The target is a rhodanese-related sulfurtransferase from [Clostridium] aminophilum.

Target sequence: MNKEIFDQYLKLIKSGNPALLLDVRSSEEYGEYHLNGSVNIPLNQLKMKMPRDYPDMRLPIFVYCQSGYRAKEGAAILKEQGYWNVNSLGGLA

Starting nanobody, numbered sequentially along the chain: QVQLQESGGGLVQPGGSLRLSCAASGSPISDYVVGWYRQPPGKQREWVATINKKGKTFYADSVKGRFAISRDNAKNTVYLQMNDLKPEDTAVYYCNANSRYSGSWGQGTQVTVSS

Predicted structure:
Amino acid sequence: MNKEIFDQYLKLIKSGNPALLLDVRSSEEYGEYHLNGSVNIPLNQLKMKMPRDYPDMRLPIFVYCQSGYRAKEGAAILKEQGYWNVNSLGGLA
Amino acid sequence: QVQLQESGGGLVQPGGSLRLSCAASGSPISDYVVGWYRQPPGKQREWVATINKKGKTFYADSVKGRFAISRDNAKNTVYLQMNDLKPEDTAVYYCNANSRYSGSWGQGTQVTVSS
């Protein structure tokens, strides 16, 4: 997991600014273990649920998964949808 | 600062059609990602459709195949074509425009689908 990008997330939270820590793994993976403060939206649900639940496209989003592949793909999907500030953290592993 | 004004709402029978307009002023709509949202009576606001700056469109499952979002940058306007309307489409419809630096909501337009 990219430490510099995660520190950017922590800085936003500590200063009282909105930010989303997004886990794009399966619901089963999330249920076993996840980062505190994260929200789970599996990769195949991002296109529908993100604009539904997070309509402000300026929201800083920090995406992670297990190995980093899904996080990179998820970040690309969100940028295409119009989110301005999407950051891939890579994987937990 | 972009200002948005919705129009085109009204009363329509089931199976009918309406076209909503979201007219922008103060800034070019081409700089914005634009979405349509709706708030049914007594329910939370829900997402309907989005069009990005490149013109790619995204739809909620409940409206896919019936609604079409489009943009006309020359007229500074975004549209929502609504076909095969159902009673569950009854809501106040809002447009929303977001750029890197700002976002704006319109005031909403009422759509009522009733026999």
């Amino acid at each position: 997991m990219n430490k510099e990008i995660f520190d950017q997330y922590l800085k936003l939270i500590k200063s009282g600014n909105p930010a989303l820590l997004l886990d794009v793994r399966s619901s089963e993976e999330y249920g076993e273990y996840h980062l505190n403060g994260s929200v789970n939206i599996p990769l195949n649900q991002l296109k529908m649920k993100m604009p539904r639940d997070y309509p402000d496209m300026r929201l800083p989003i920090f995406v992670y998964c297990q190995s980093g592949y899904r996080a990179k793909e998820g970040a690309a999907i969100l940028k295409e949808q119009g989110y301005w500030n999407v950051n891939s953290l890579g994987g937990l592993a | 600062q972009v200002q948005l004004q919705e129009s085109g709402g009204g009363l329509v029978q089931p199976g009918g059609s309406l076209r909503l307009s979201c007219a922008a002023s103060g800034s070019p709509i081409s700089d914005y990602v634009v979405g349509w949202y709706r708030q049914p009576p007594g329910k939370q606001r829900e997402w309907v459709a989005t069009i990005n700056k490149k013109g790619k469109t995204f739809y909620a499952d409940s409206v896919k195949g019936r609604f079409a979002i489009s943009r006309d940058n020359a007229k500074n306007t975004v549209y929502l074509q609504m076909n095969d309307l159902k009673p569950e489409d009854t809501a106040v419809y809002y447009c929303n425009a977001n750029s890197r630096y700002s976002g704006s909501w319109g005031q909403g337009t009422q759509v009522t689908v009733s026999s």

None of these binders has been made or tested, and every structure and outcome is a computed prediction.

Trial 1. What happens on changing binder valine 33 to histidine and arginine 100 to asparagine? Val33, in CDR1, rests against target Gly82, and Arg100, in CDR3, lies against target Trp84.

Prediction: The pair ranks lower than the starting design, which remains the baseline, the best design so far. The variant has no reliable placement on the target, and either substitution could be responsible.

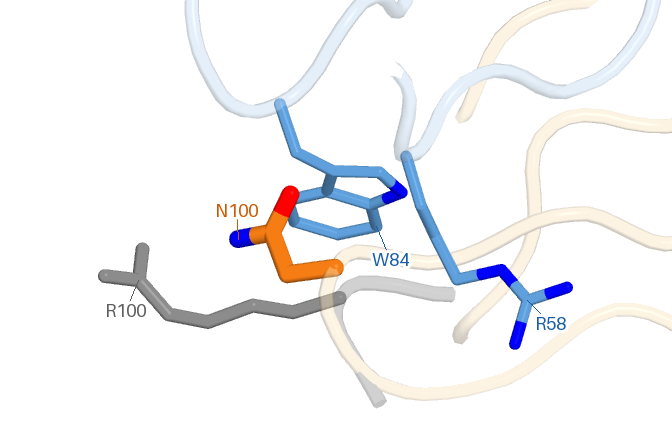
Arginine 100 to asparagine, overlaid on the baseline pose by target Arg58 and Trp84, with the old side chain gray, the new one orange and target residues blue. Throughout, dashed lines are the polar contacts of just the one model drawn; the text counts only contacts that most of the models share.

Trial 2. Binder Tyr101, in CDR3, only grazes target Arg58. How does tyrosine 101 to glutamate fare?

Prediction: It underperforms in silico, and its binding geometry is uncertain. Although glutamate could in principle pair with arginine, that possibility apparently does not make up for losing the ring.

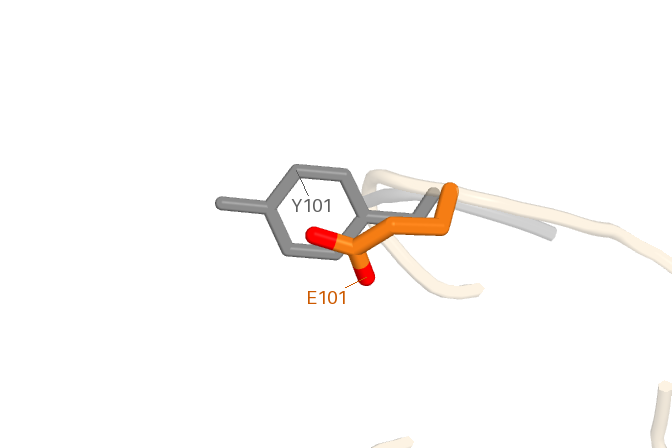
Tyrosine 101 to glutamate, with no target residue near enough to draw.

Trial 3. Binder Gly103, also in CDR3, makes faint contact with target Arg58. What does glycine 103 to aspartate do?

Prediction: The substitution is predicted to destabilize the complex. No dependable pose emerges, but target Asp56 is nearby in the baseline and may repel the added negative charge.

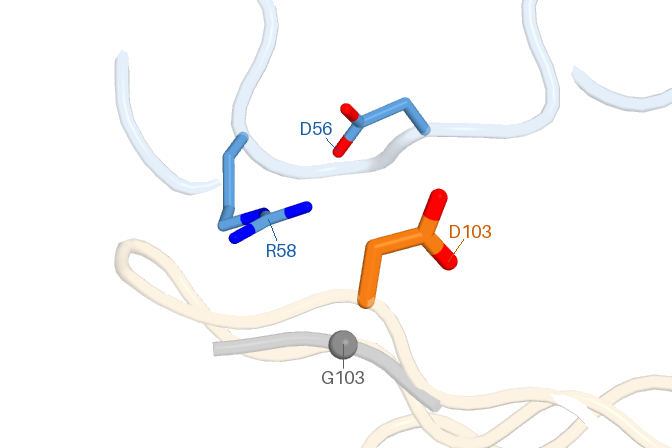
Glycine 103 to aspartate, overlaid on the baseline pose by target Asp56 and Arg58.

Trial 4. What follows from changing serine 99 to threonine and tyrosine 101 to phenylalanine in CDR3? Binder Ser99 makes a backbone hydrogen bond to target Trp84, while Tyr101 brushes target Arg58.

Prediction: This design ranks higher, and both substitutions enter the baseline. Thr99 keeps the bond to target Trp84, and Phe101 gains a backbone hydrogen bond to target Arg58. Adding a methyl group at one site and removing a hydroxyl at the other may seat the loop better, though neither substitution can be credited alone.

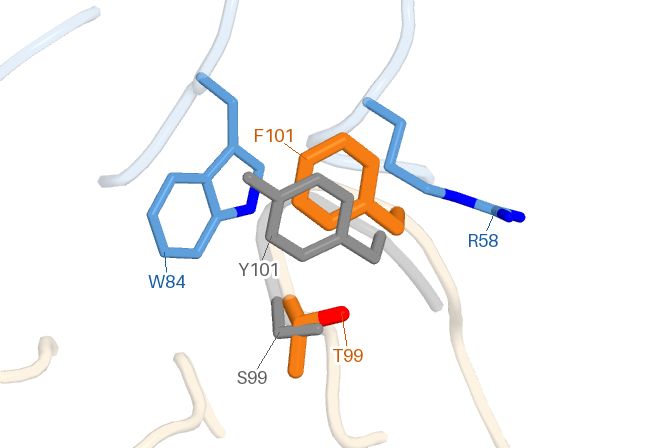
Serine 99 to threonine and tyrosine 101 to phenylalanine, with target Arg58 and Trp84.

Trial 5. Binder Phe101 now has a backbone hydrogen bond to target Arg58. What is the effect of phenylalanine 101 to glutamate?

Prediction: The variant ranks far lower and cannot be placed with confidence. Glutamate has the same backbone atoms to offer, so the side chain probably matters too, perhaps by shaping the loop.

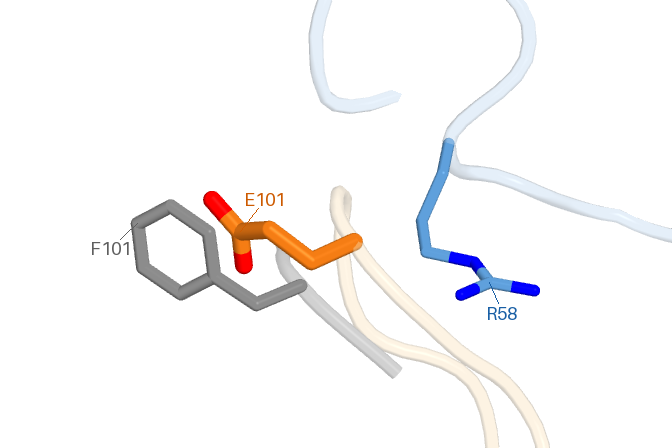
Phenylalanine 101 to glutamate, overlaid on the baseline pose by target Arg58.

Trial 6. In CDR2, binder Lys53 leans on target Trp84. How does lysine 53 to leucine compare?

Prediction: Leucine underperforms by a wide margin in silico, leaving the pose unresolved. Lysine's long, flexible chain and positive tip may suit the indole ring better than a shorter, branched hydrocarbon does.

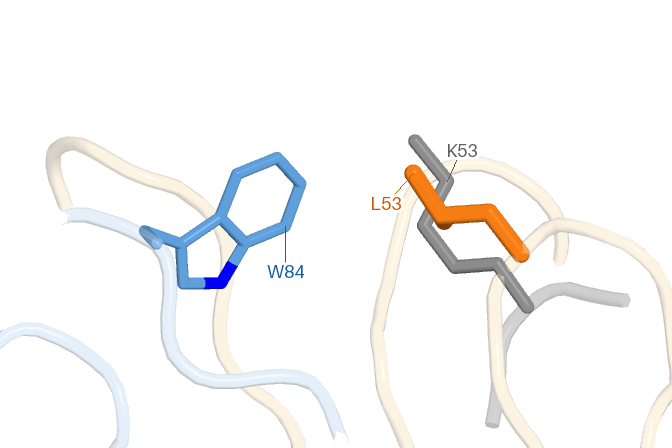
Lysine 53 to leucine, with target Trp84.

Trial 7. Binder Phe58, in CDR2, sits against Glu80 and Gln81 on a target helix. What comes of phenylalanine 58 to leucine?

Prediction: It is predicted to destabilize the complex greatly, and no clear arrangement is found. Leucine is still hydrophobic, which suggests that the ring's reach or flat face matters here.

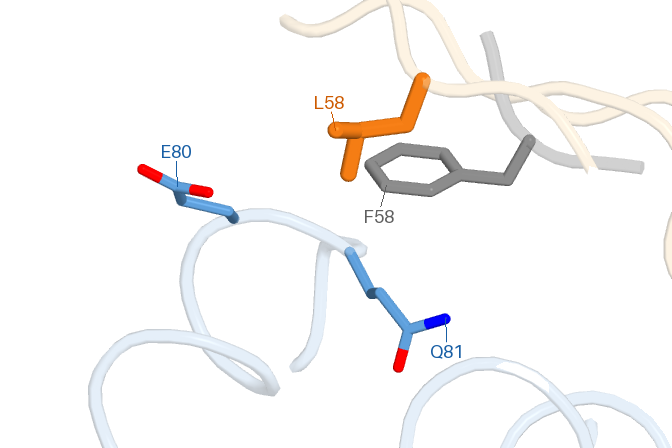
Phenylalanine 58 to leucine, with target Glu80 and Gln81.

Trial 8. What about phenylalanine 58 to glycine, at the same binder contact with target Glu80 and Gln81?

Prediction: Glycine ranks far lower than the baseline, with no trustworthy pose. Removing the side chain probably forfeits the packing against the helix and may also loosen the binder's backbone.

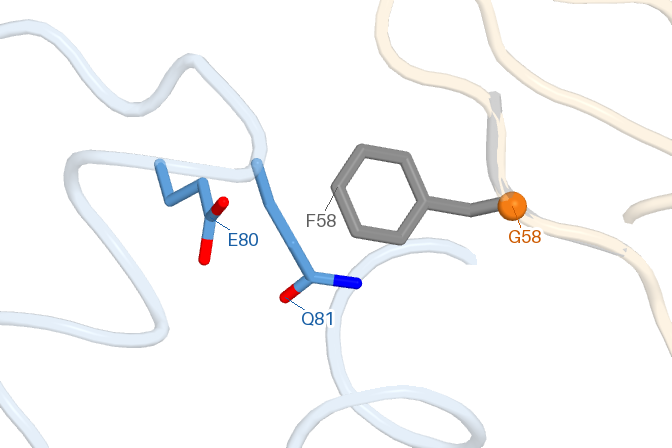
Phenylalanine 58 to glycine, overlaid on the baseline pose by target Glu80 and Gln81.

Trial 9. Binder Arg100 lies against target Trp84. Where does arginine 100 to histidine rank?

Prediction: It ranks much lower, and its contacts cannot be assigned. Histidine is shorter and mostly neutral, so it may lose the attraction that a positive group has for an aromatic ring.

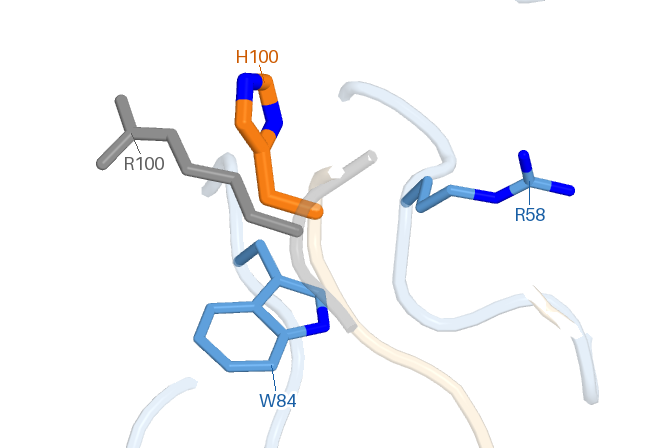
Arginine 100 to histidine, overlaid on the baseline pose by target Arg58 and Trp84.

Trial 10. How does arginine 100 to isoleucine, a hydrophobic residue, affect the binder where it meets target Trp84?

Prediction: The design strongly underperforms in silico and finds no convincing position. Hydrophobicity alone seems insufficient beside this tryptophan, and arginine's length, charge or flat end group may be what counts.

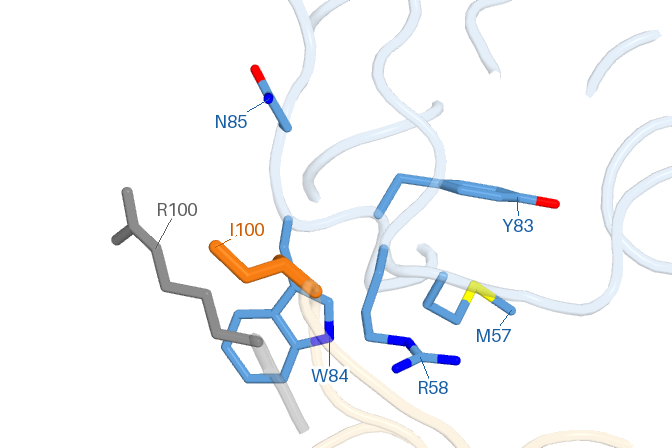
Arginine 100 to isoleucine, overlaid on the baseline pose by target Met57, Arg58, Tyr83, Trp84 and Asn85.

Trial 11. Changing phenylalanine 58 to tyrosine adds a hydroxyl to the binder ring that touches target Glu80 and Gln81. What is the result?

Prediction: The substitution is predicted to destabilize the complex severely. The hydroxyl might crowd the site or be costly to strip of water, but without a reliable structure the cause stays open.

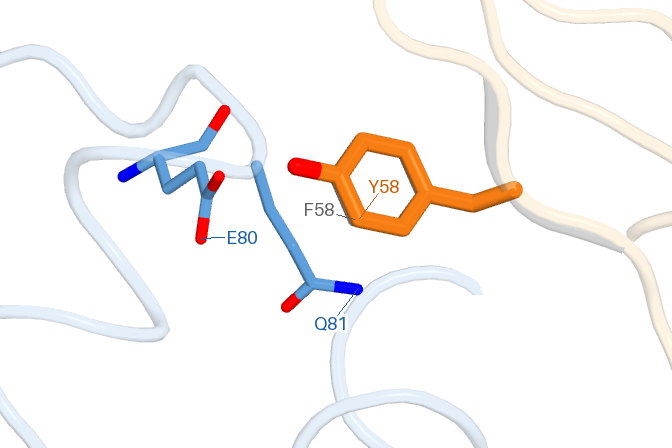
Phenylalanine 58 to tyrosine, overlaid on the baseline pose by target Glu80 and Gln81.

Trial 12. What does phenylalanine 101 to leucine do at the binder position with a backbone hydrogen bond to target Arg58?

Prediction: Leucine ranks far lower, and its placement is uncertain. Taken with the glutamate results, this suggests that the ring's shape contributes something beyond being uncharged and oily.

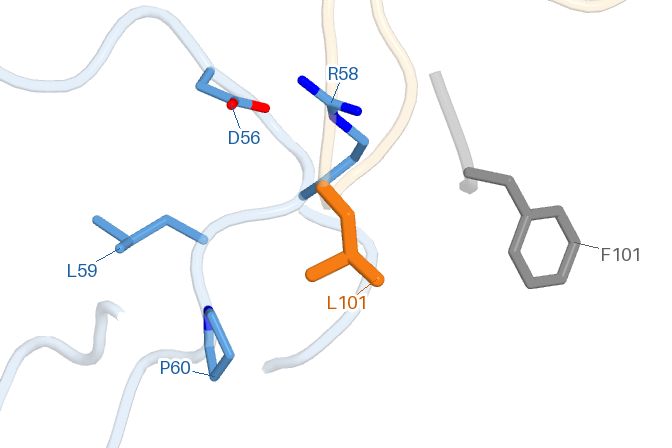
Phenylalanine 101 to leucine, overlaid on the baseline pose by target Asp56, Arg58, Leu59 and Pro60.

Trial 13. Binder Thr99 makes a backbone hydrogen bond to target Trp84. How does threonine 99 to aspartate turn out?

Prediction: In silico it underperforms heavily, giving no well-defined complex. A negative charge here may be hard to accommodate near the target, or may alter the loop's shape.

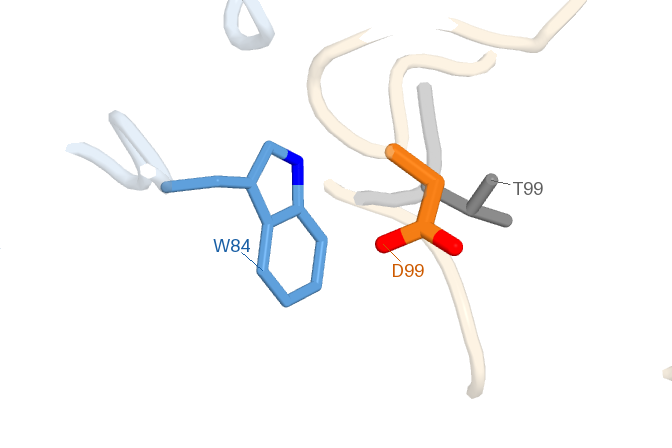
Threonine 99 to aspartate, overlaid on the baseline pose by target Trp84.

Trial 14. Binder Gly103 just skims target Arg58. What happens with glycine 103 to serine?

Prediction: Serine is predicted to stabilize the complex greatly and joins the baseline. Ser103 rests against target Asp56, and binder Tyr37 and Asn98 gain hydrogen bonds to the backbones of target Pro51 and Met57, respectively. Meanwhile target Trp84 loses its packing with binder Lys53 and its hydrogen bond with binder Thr99. A small, neutral side chain seems to settle the binder toward the target stretch from Pro51 to Met57, so the benefit probably extends beyond the local contact.

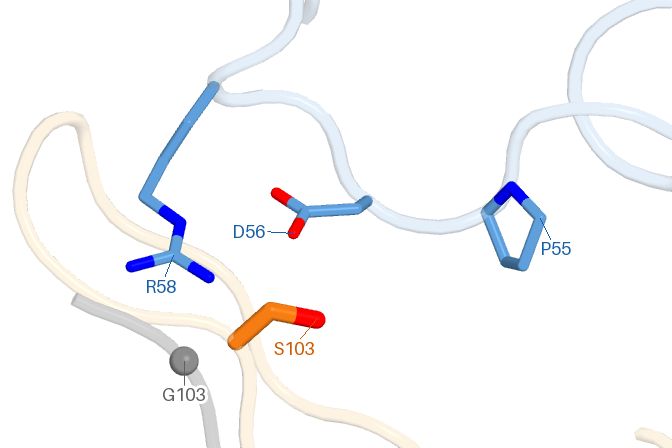
Glycine 103 to serine, with target Pro55, Asp56 and Arg58.

Trial 15. In this baseline, binder Thr99 has only a glancing contact with target Arg58. How does threonine 99 to asparagine compare?

Prediction: Asparagine outperforms threonine in silico and is carried into the baseline. Asn99 touches target Arg58 just as lightly, so the contacts do not explain the gain.

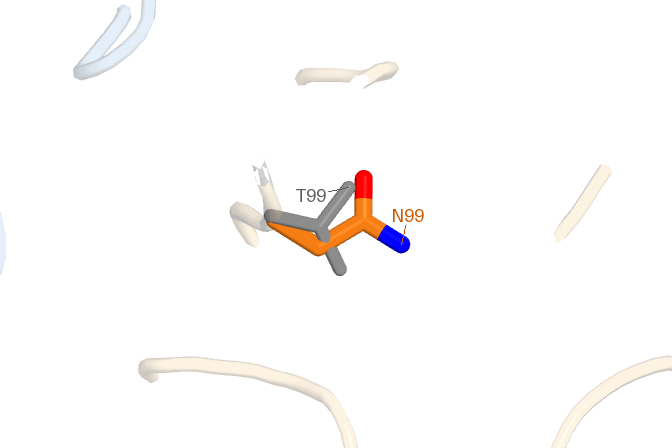
Threonine 99 to asparagine, with no target residue near enough to draw.

Trial 16. Binder Phe58 still lies against target Glu80 and Gln81. What is the effect of phenylalanine 58 to serine?

Prediction: The variant ranks far lower and lacks a credible pose. A small polar side chain probably cannot replace the ring's broad contact, even opposite polar target residues.

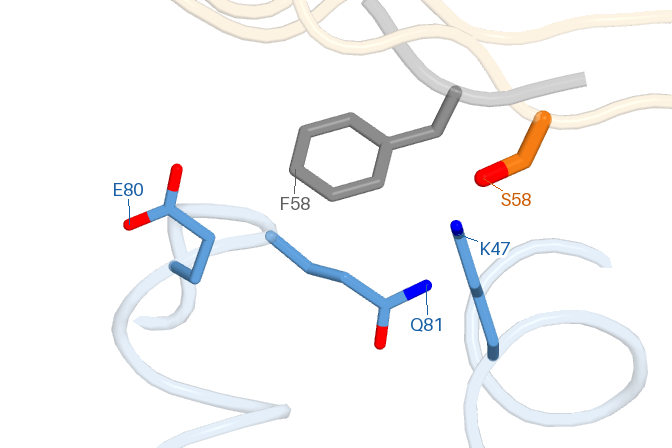
Phenylalanine 58 to serine, with target Lys47, Glu80 and Gln81.

Trial 17. What comes of changing asparagine 99 to tryptophan together with phenylalanine 101 to tryptophan? Binder Asn99 grazes target Arg58, and binder Phe101 has a backbone hydrogen bond to it.

Prediction: Together they are predicted to destabilize the complex sharply, so the baseline stands. The binding geometry is unresolved. Two bulky rings may overcrowd CDR3, but their effects cannot be separated.

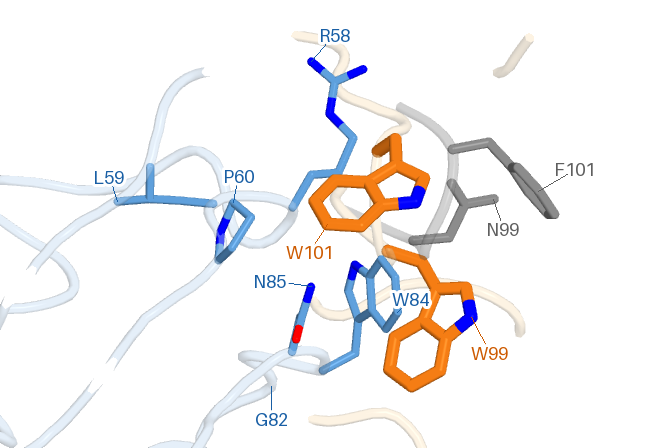
Asparagine 99 to tryptophan and phenylalanine 101 to tryptophan, overlaid on the baseline pose by target residues including Arg58, Pro60 and Trp84.

The best design is the one from trial 15, which ranks far higher than the start. Its net substitutions are serine 99 to asparagine, tyrosine 101 to phenylalanine and glycine 103 to serine.

Final sequence: QVQLQESGGGLVQPGGSLRLSCAASGSPISDYVVGWYRQPPGKQREWVATINKKGKTFYADSVKGRFAISRDNAKNTVYLQMNDLKPEDTAVYYCNANNRFSSSWGQGTQVTVSS

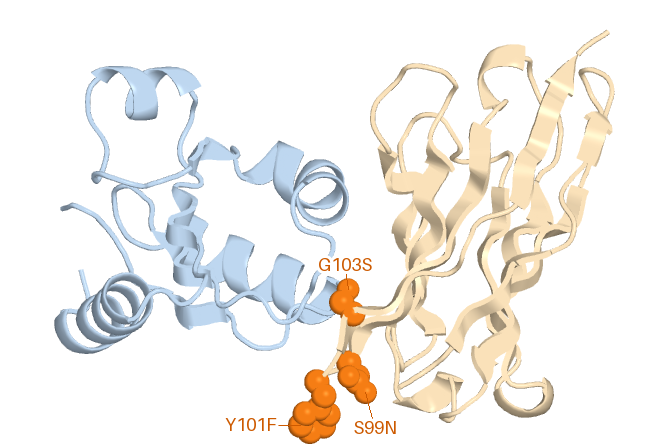
The whole final complex, with the target pale blue, the binder pale orange and the side chains that differ from the start as orange spheres.

The predictions favor a binder that combines close packing with hydrogen bonds to the target's backbone. In the binder's framework, aromatic residues cover hydrophobic patches: Trp47 meets target Met48, Pro51 and Arg52, Tyr37 bonds to target Pro51 and touches Pro55, and Trp105 also covers target Pro55. Small binder side chains fill in, with Ala60 against target Met48 and Val33 against target Met57 and Gly82. Binder Asn98 bonds to the backbone of target Pro55 and Met57, while target Glu80 takes a backbone hydrogen bond from binder Asn52 and a salt bridge from binder Lys56. None of these binder positions is varied alone, so their roles rest on the modelled structure.

Among the binder positions explored, the predictions favor phenylalanine at 58 against target Glu80 and Gln81, arginine at 100 against target Trp84, phenylalanine at 101 beside target Arg58, and a small, neutral serine at 103 against target Asp56. They also prefer asparagine at 99, for no evident structural reason, and lysine over leucine at 53, although its contact with target Trp84 is absent from the final model. They argue against acidic residues at 99, 101 and 103, leucine at 101, paired tryptophans at 99 and 101, and every replacement tried for binder Arg100 or Phe58, even one as similar to phenylalanine as tyrosine.